Side-chain substitutions in a minibinder against a PTS EIIA type-2 domain

The binder covered a mixed surface of helices, strands and loops on its target, a PTS EIIA type-2 domain-containing protein from Planctomycetota. Isoleucine, leucine and valine gave this surface hydrophobic patches, and among them lay arginine, lysine, histidine and smaller polar residues.

Target sequence: MNVLEVLNIDCVKVPLVAHDKRGVIGELVDALAASGAVADAEAVKHIVWQREAQRSTGIGEGLALPHGKSSAVKRIAMAIGKPAQPMEYESIDKKPVRLIVLLVSPPEAVSEHIQALGRVSRLMTNPEFREKLYSSQSADALYSLFRKAETAE

Starting sequence of the 66-residue minibinder: MNAYQKYKKLMRRVMRTGIYTQKEALRLEQLLMKALDEGDHEPGVTDDDQIEFLLKIVYLKMKLLQ

Co-folded model of the target and the binder:
Amino acid sequence: MNVLEVLNIDCVKVPLVAHDKRGVIGELVDALAASGAVADAEAVKHIVWQREAQRSTGIGEGLALPHGKSSAVKRIAMAIGKPAQPMEYESIDKKPVRLIVLLVSPPEAVSEHIQALGRVSRLMTNPEFREKLYSSQSADALYSLFRKAETAE
Amino acid sequence: MNAYQKYKKLMRRVMRTGIYTQKEALRLEQLLMKALDEGDHEPGVTDDDQIEFLLKIVYLKMKLLQ
């Protein structure tokens, strides 16, 4: 799985305007709806928020992975946002979140969903790559880091 | 044992003991992906459960940090 297969530059938000978990999820879903990947933004926001509210997807070291499956999603799609400041996310390591990677998929695309999350998590285990992402000052810079990572094979 | 049974056995030990290596965290991911490709599941394991299994592996990998 190549991250650029599911990530469009128009769905990279640096900085995010919203300041809380529900707001950043909504902002990222709206970007996916504008790109044409999401047919019903409110339905998708609800599904993603319901999962996030059960147990935080802030999995450590500044990363959050909000996600959801909905029939309102036309194709598997990713949106990435960097909050203006490290953000409280109730992460499992109790550190603030510096990057939010939202992934949504149609219900039948579970294998692709898992592969996309796996690819992002594999890239994010590299501390140098993480810090470059967290230091990015624009959507173009952040997207370019993923492009370079996927073409440097 | 099939790939899903191997995944479960290793994950159960890792969660019980809290003792594991980066190689074992990578092995868990490999086993989960293989089980997904081969359709190796127990009755009652949902697609949502499989996504949650991956998130647990991601957490384990992030906790080890290089």

The binder's third helix made most of the contacts, supported by its second helix. All structures and outcomes described here were computed, and none was tested by experiment. Each variant was made from the best design so far, called the incumbent, and ranked against it.

Next to the starting design, the lysine 61 to arginine variant was predicted to bind far better. In the third helix, the lysine had rested against target Thr125. Arginine kept that contact, added packing against target Ser121 and Arg122, and donated a hydrogen bond to Ser121. Its broad guanidinium group probably suited a site offering both a packing surface and a hydroxyl partner. This variant became the incumbent.

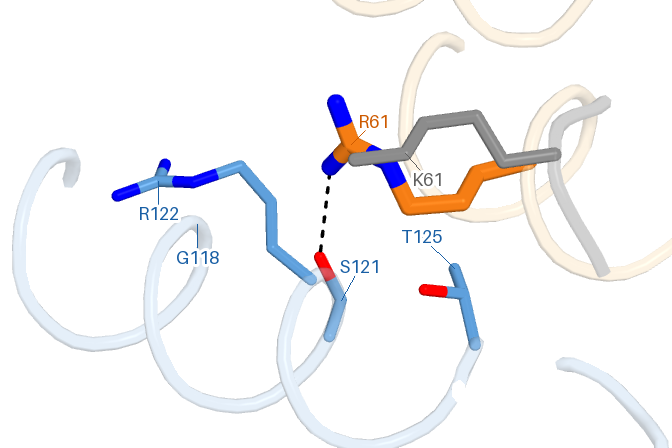
Lysine 61 to arginine, with the old side chain in gray, the new one in orange, and target Gly118, Ser121, Arg122 and Thr125 in blue. Each close-up shows one of several predicted models, with close polar atoms joined by dashes; the text follows the consensus of the predictions, so the two can differ.

Changing glutamate 52 to tyrosine was a large regression in predicted binding. The glutamate, in the third helix, had formed salt bridges with target Arg51 and Arg55, and with tyrosine the binder could not be placed reliably. A neutral ring presumably could not replace a carboxylate between these positive charges.

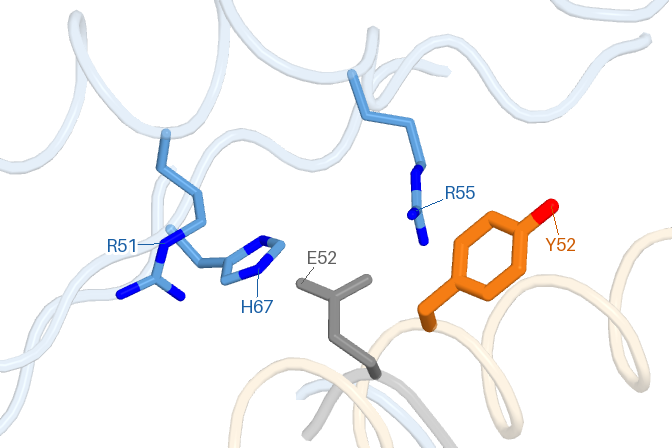
Glutamate 52 to tyrosine, beside target Arg51, Arg55 and His67.

For the binder carrying leucine 55 to phenylalanine, modelled association was strongly disfavored relative to the incumbent. This third-helix leucine had touched target His67, and the ring also reached Thr57, Ile59 and Leu65. Elsewhere, binder Met33 lost its packing on target Ser111 and Ile114, and the salt bridge to target Lys69 passed from binder Asp48 to Asp47. The rigid ring may have gained local contact by disturbing the wider fit.

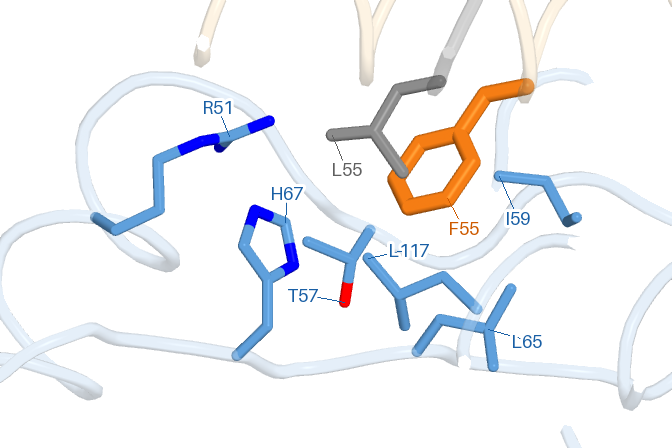
Leucine 55 to phenylalanine, among target Thr57, Ile59, Leu65 and His67.

In this binder, leucine 54 to tryptophan with arginine 61 to glutamate sharply reduced predicted binding. No dependable complex emerged. The third-helix leucine had lain against target Ile114, Leu117 and Gly118, where tryptophan may have been too bulky, while glutamate removed the arginine that bonded to target Ser121. Either change could have been responsible.

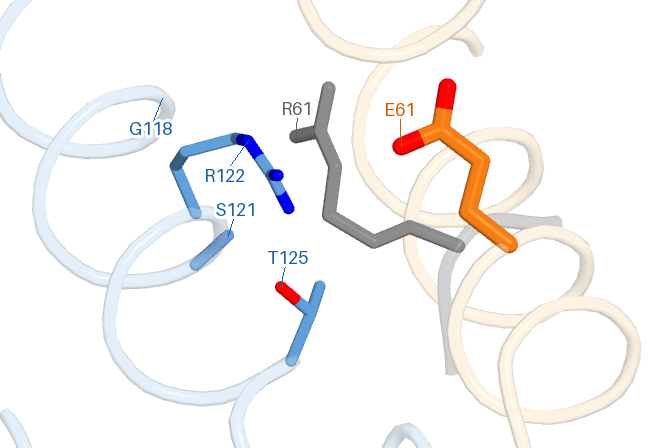
Arginine 61 to glutamate, near target Gly118, Ser121, Arg122 and Thr125.

With aspartate 48 to histidine and glutamine 50 to valine, both in the third helix, computed binding was far worse. The aspartate had paired with target Lys69, whereas the glutamine had only grazed target Ile114. Loss of the charge pair was a plausible cause, but the binder's placement was uncertain and neither substitution was tried alone.

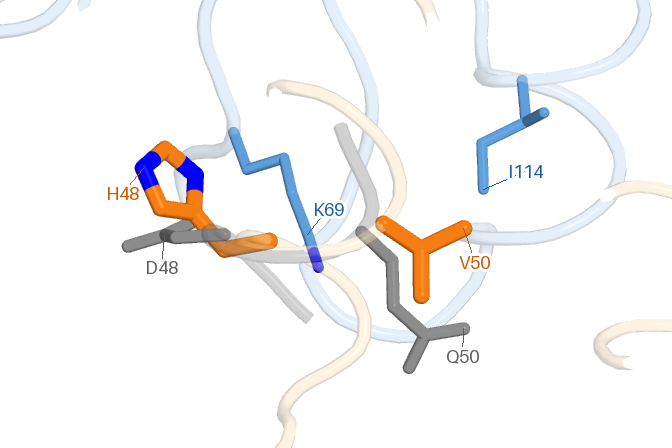
Aspartate 48 to histidine and glutamine 50 to valine, with target Lys69 and Ile114.

Compared with the incumbent, the variant combining aspartate 48 to glutamate and tyrosine 59 to glutamate was predicted to bind about equally well. The longer acid at 48 preserved the salt bridge to target Lys69. Further along the helix, Glu59 kept the tyrosine's contact with target Ile92 but not Ile59. It also paired with target Arg55 while binder Glu52 lost that pairing, an apparent exchange without net gain. Neither substitution was kept.

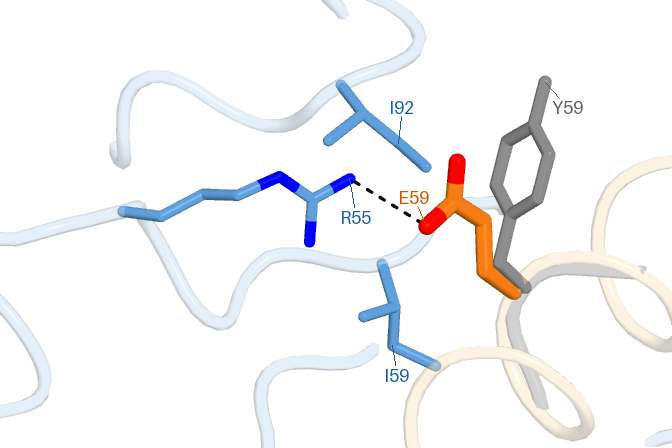
Tyrosine 59 to glutamate, beside target Arg55, Ile59 and Ile92.

Glutamate 29 to glutamine together with glutamate 52 to histidine was a major step back in modelled binding. Glu29, in the binder's second helix, had paired with target Arg122, and Glu52 with target Arg51 and Arg55. Both replacements could form hydrogen bonds but lacked negative charge, which may explain why no reliable binding arrangement was found.

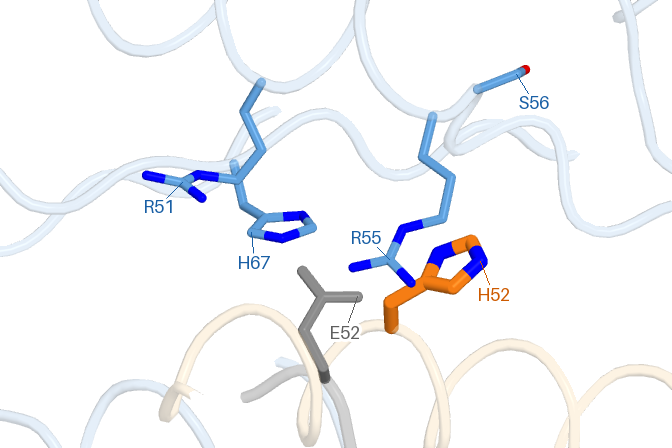
Glutamate 52 to histidine, near target Arg51, Arg55, Ser56 and His67.

For the binder carrying leucine 36 to valine and aspartate 47 to glycine, predicted association was favored over the incumbent. Both original residues had touched target Val110. The second-helix valine now met target Ser111, and the third-helix glycine made little contact. New hydrogen bonds joined binder Asp37 to target Ser111 and binder Glu52 to target His67. The smaller residues perhaps let the helices settle more favorably, although binder Arg61 now lay near the like charge of target Arg122. Both substitutions were carried forward.

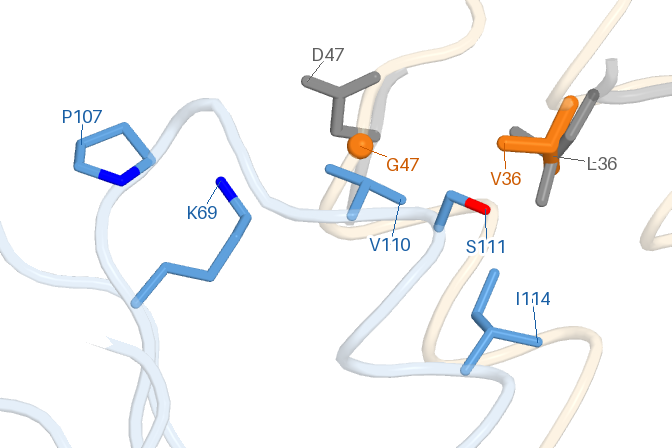
Leucine 36 to valine and aspartate 47 to glycine, with target Lys69, Val110 and Ser111.

In the new incumbent, tyrosine 59 to valine with leucine 65 to serine scarcely altered predicted binding. Valine reached target Ile59 and Ile92 as the ring had done. Near the end of the third helix, serine kept contact with target Thr125 and exchanged packing on target Glu61 for hydrogen bonds to Arg130, while binder Gln66 bonded to that glutamate. The polar gains may only have offset the lost packing, and the incumbent stayed.

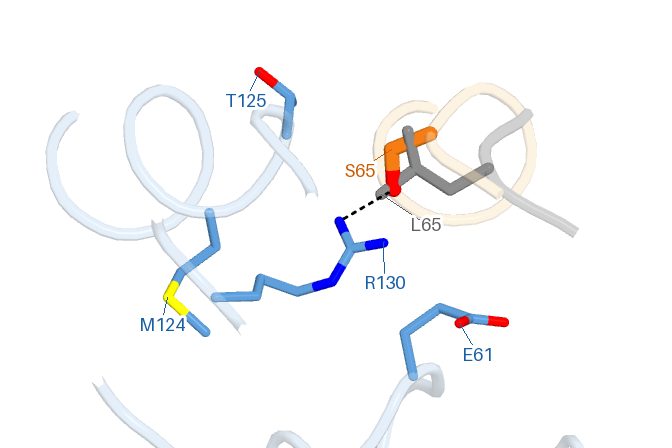
Leucine 65 to serine, near target Glu61, Met124, Thr125 and Arg130.

With leucine 26 to aspartate and glutamate 52 to methionine, expected binding was far worse. Position 26, in the second helix, only brushed target Arg122 before and after. Methionine lost the glutamate's salt bridges to target Arg51 and Arg55 and its hydrogen bond to His67. This agreed with the earlier results at 52, though the aspartate may also have contributed.

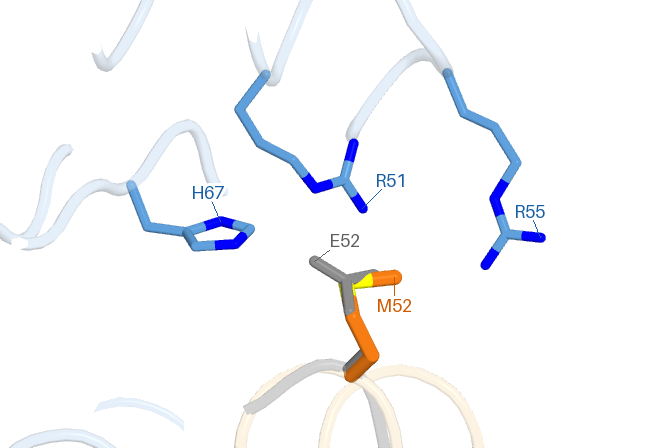
Glutamate 52 to methionine, beside target Arg51, Arg55 and His67.

Next to the incumbent, the variant with glutamate 29 to leucine and leucine 54 to valine was predicted to bind far worse. It had no well-defined position on the target. The first substitution removed the charge partner of target Arg122, and the second shortened a side chain facing target Ile114, Leu117 and Gly118. Their effects could not be separated here.

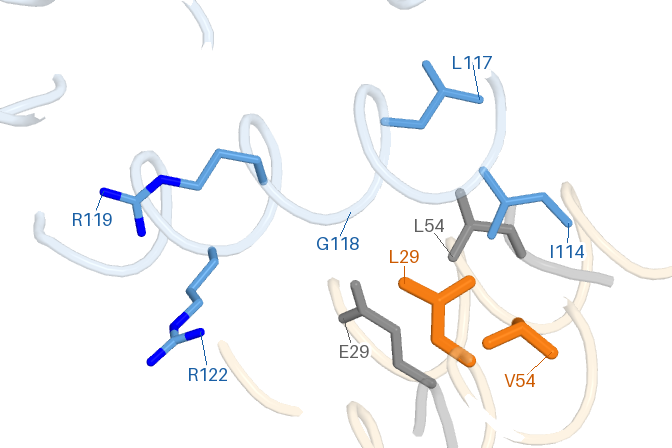
Glutamate 29 to leucine and leucine 54 to valine, with target Ile114, Leu117, Gly118 and Arg122.

Glutamate 29 to histidine alone was a severe regression in computed binding. The glutamate had lain against target Gly118 while pairing with Arg122, and without it the complex could not be modelled with confidence. Histidine is mostly uncharged at neutral pH, so the result suggested a need for negative charge, consistent with the glutamine and leucine variants.

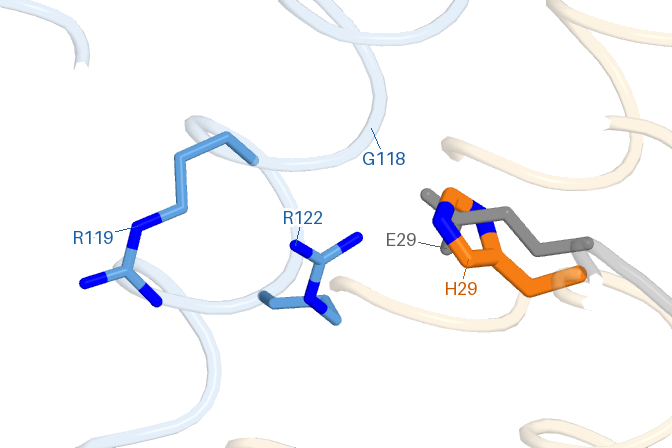
Glutamate 29 to histidine, overlaid on the earlier design's pose beside target Gly118, Arg119 and Arg122.

For the binder carrying leucine 54 to glycine, predicted association was roughly on par with the incumbent. Packing against target Ile114, Leu117 and Gly118 dwindled to a glancing contact with Ile114. Other contacts shifted and may have compensated: binder Leu26, Leu55 and Val58 now met target Arg122, Ile59 and Leu117, respectively. A well-packed side chain thus appeared dispensable, but the glycine was not adopted.

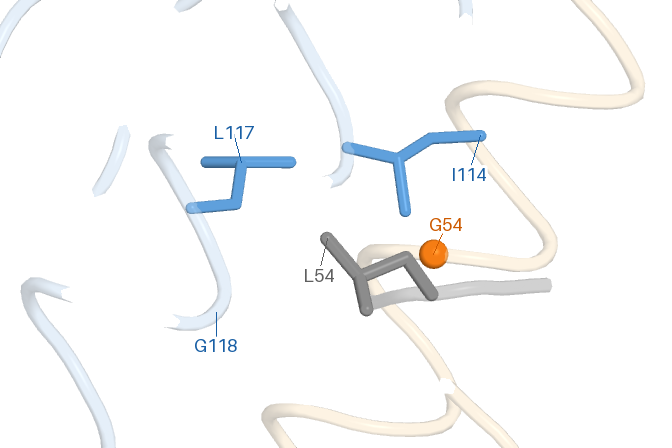
Leucine 54 to glycine, opposite target Ile114, Leu117 and Gly118.

In this binder, glutamine 50 to methionine with isoleucine 51 to tyrosine greatly reduced modelled binding. Position 50 remained marginal to the interface. Its third-helix neighbor Ile51 had touched target Lys69 and His113, whereas tyrosine met His67, His113, Ile114 and Leu117. Binder Arg61 lost its hydrogen bond to target Ser121, and binder Leu54 and Tyr59 lost some packing, suggesting that the pair shifted the helix.

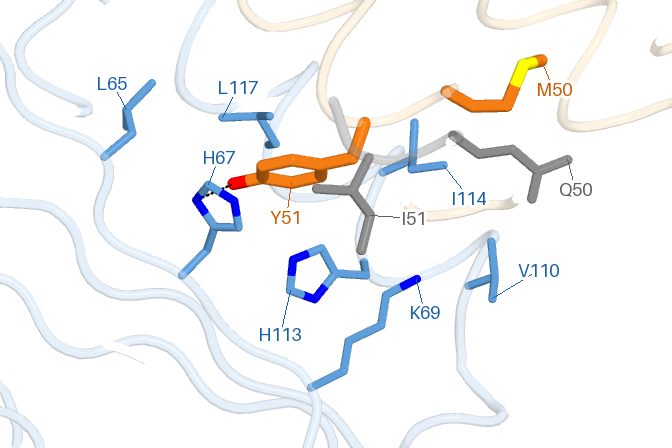
Isoleucine 51 to tyrosine and glutamine 50 to methionine, among target His67, Lys69, His113, Ile114 and Leu117.

With methionine 33 to isoleucine and leucine 55 to methionine, predicted binding was better. In the second helix, isoleucine retained contact with target Ile114 and Gln115 but not Ser111. Met55 lay against target Leu65 and His67, as leucine had in the incumbent. A flexible chain might fit where phenylalanine had fared poorly, but the contacts did not explain the gain or assign it to either substitution. Both entered the incumbent.

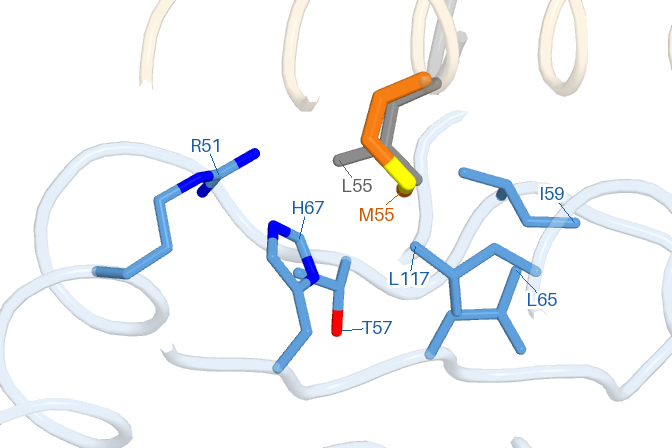
Leucine 55 to methionine, among target Thr57, Ile59, Leu65 and His67.

Against this incumbent, the variant with isoleucine 33 to methionine and leucine 54 to phenylalanine was predicted to bind worse. Both positions kept their partners, but binder Glu29 lost its packing on target Gly118, as did binder Leu32 on target Ile114. The larger ring may have nudged the second helix away, or restoring methionine may have undone part of the previous gain.

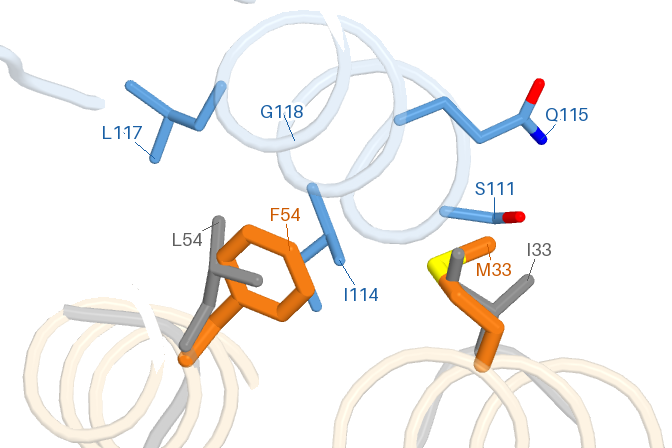
Leucine 54 to phenylalanine and isoleucine 33 to methionine, with target Ile114, Gln115, Leu117 and Gly118.

Glycine 47 to glutamate with arginine 61 to glutamine was a regression in expected binding. Glu47 reached target Val110. Gln61 still hydrogen-bonded to target Ser121 but lacked arginine's packing on Ser121, Arg122 and Thr125. Arginine's value may therefore have extended beyond its hydrogen bond, although the acid at 47 could also have carried a cost.

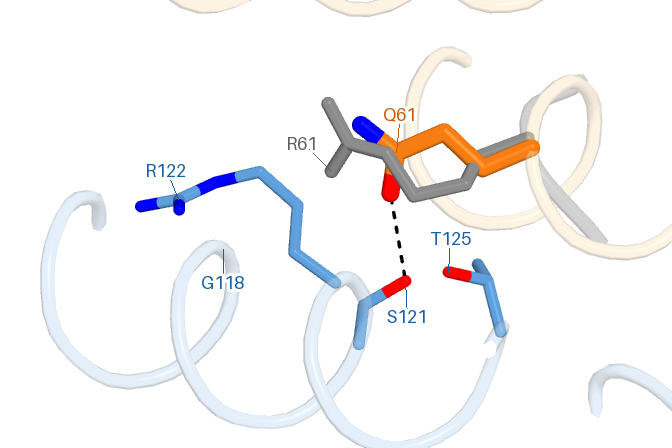
Arginine 61 to glutamine, near target Gly118, Ser121, Arg122 and Thr125.

For the binder carrying leucine 32 to lysine and leucine 65 to isoleucine, computed association was strongly disfavored. Leu32, in the second helix, had covered target Ile114, and Leu65 had touched target Glu61 and Thr125. A charge beside a hydrophobic patch and a beta-branched residue in a helix were both possible liabilities, but the modelled complex was too uncertain to distinguish them.

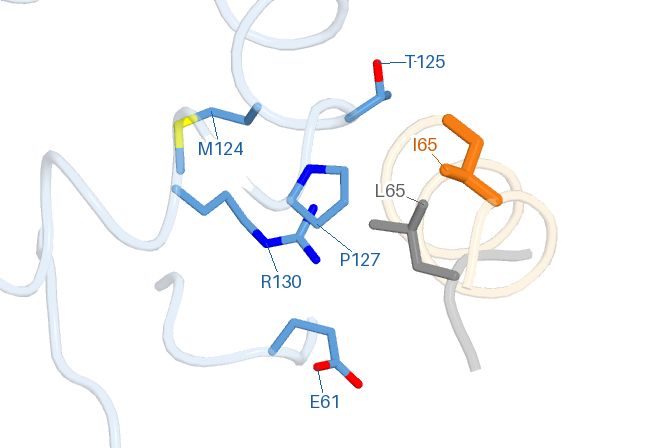
Leucine 65 to isoleucine, near target Glu61, Thr125 and Arg130.

In this binder, isoleucine 51 to aspartate with phenylalanine 53 to aspartate reduced predicted binding. Asp51 gave up packing on target Lys69 and His113 for a salt bridge to target Arg51 and a hydrogen bond to His67. Meanwhile, binder Glu52 lost its bridge to that arginine, and binder Asp48 its bridge to target Lys69, so the new acid seemed to compete with existing ones. Position 53, also in the third helix, had no lasting target contact in either form, but might have affected the fold.

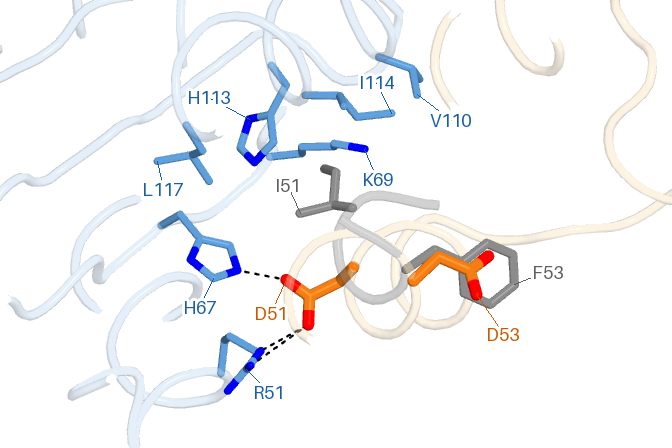
Isoleucine 51 to aspartate and phenylalanine 53 to aspartate, with target Arg51, His67, Lys69 and His113.

The best design overall carried methionine 33 to isoleucine, leucine 36 to valine, aspartate 47 to glycine, leucine 55 to methionine and lysine 61 to arginine. It was predicted to bind far better than the start, and its interface was modelled with confidence.

Final sequence: MNAYQKYKKLMRRVMRTGIYTQKEALRLEQLLIKAVDEGDHEPGVTGDDQIEFLMKIVYLRMKLLQ

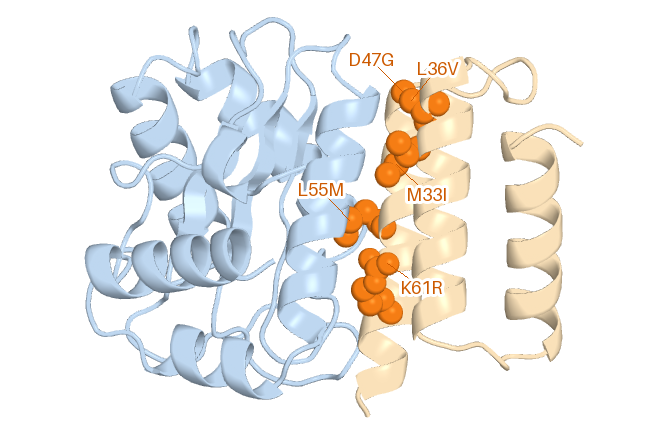
The final complex, with the target in pale blue, the binder in pale orange and side chains that differ from the start as orange spheres.

The predictions favored a binder that met the target's positive charges with well-placed acids: Glu29 opposite target Arg122, Glu52 opposite target Arg51 and Arg55, and, less certainly, aspartate or glutamate at 48 opposite target Lys69. They also favored arginine at 61, which combined packing with a hydrogen bond to target Ser121.

Around these polar contacts, the preferred binder had nonaromatic hydrophobic side chains at 32, 33, 51 and 55. Ile33 with Met55, like the small Val36 with Gly47, was supported only as a pair. Position 54 tolerated glycine, and 59 tolerated loss of its ring. The predictions argued against neutralizing the acids at 29 and 52 or placing phenylalanine at 55. On the weaker evidence of paired substitutions, they also discouraged aromatic rings at 51 and 54, lysine at 32, and an extra acid at 51 that competed for an existing salt bridge.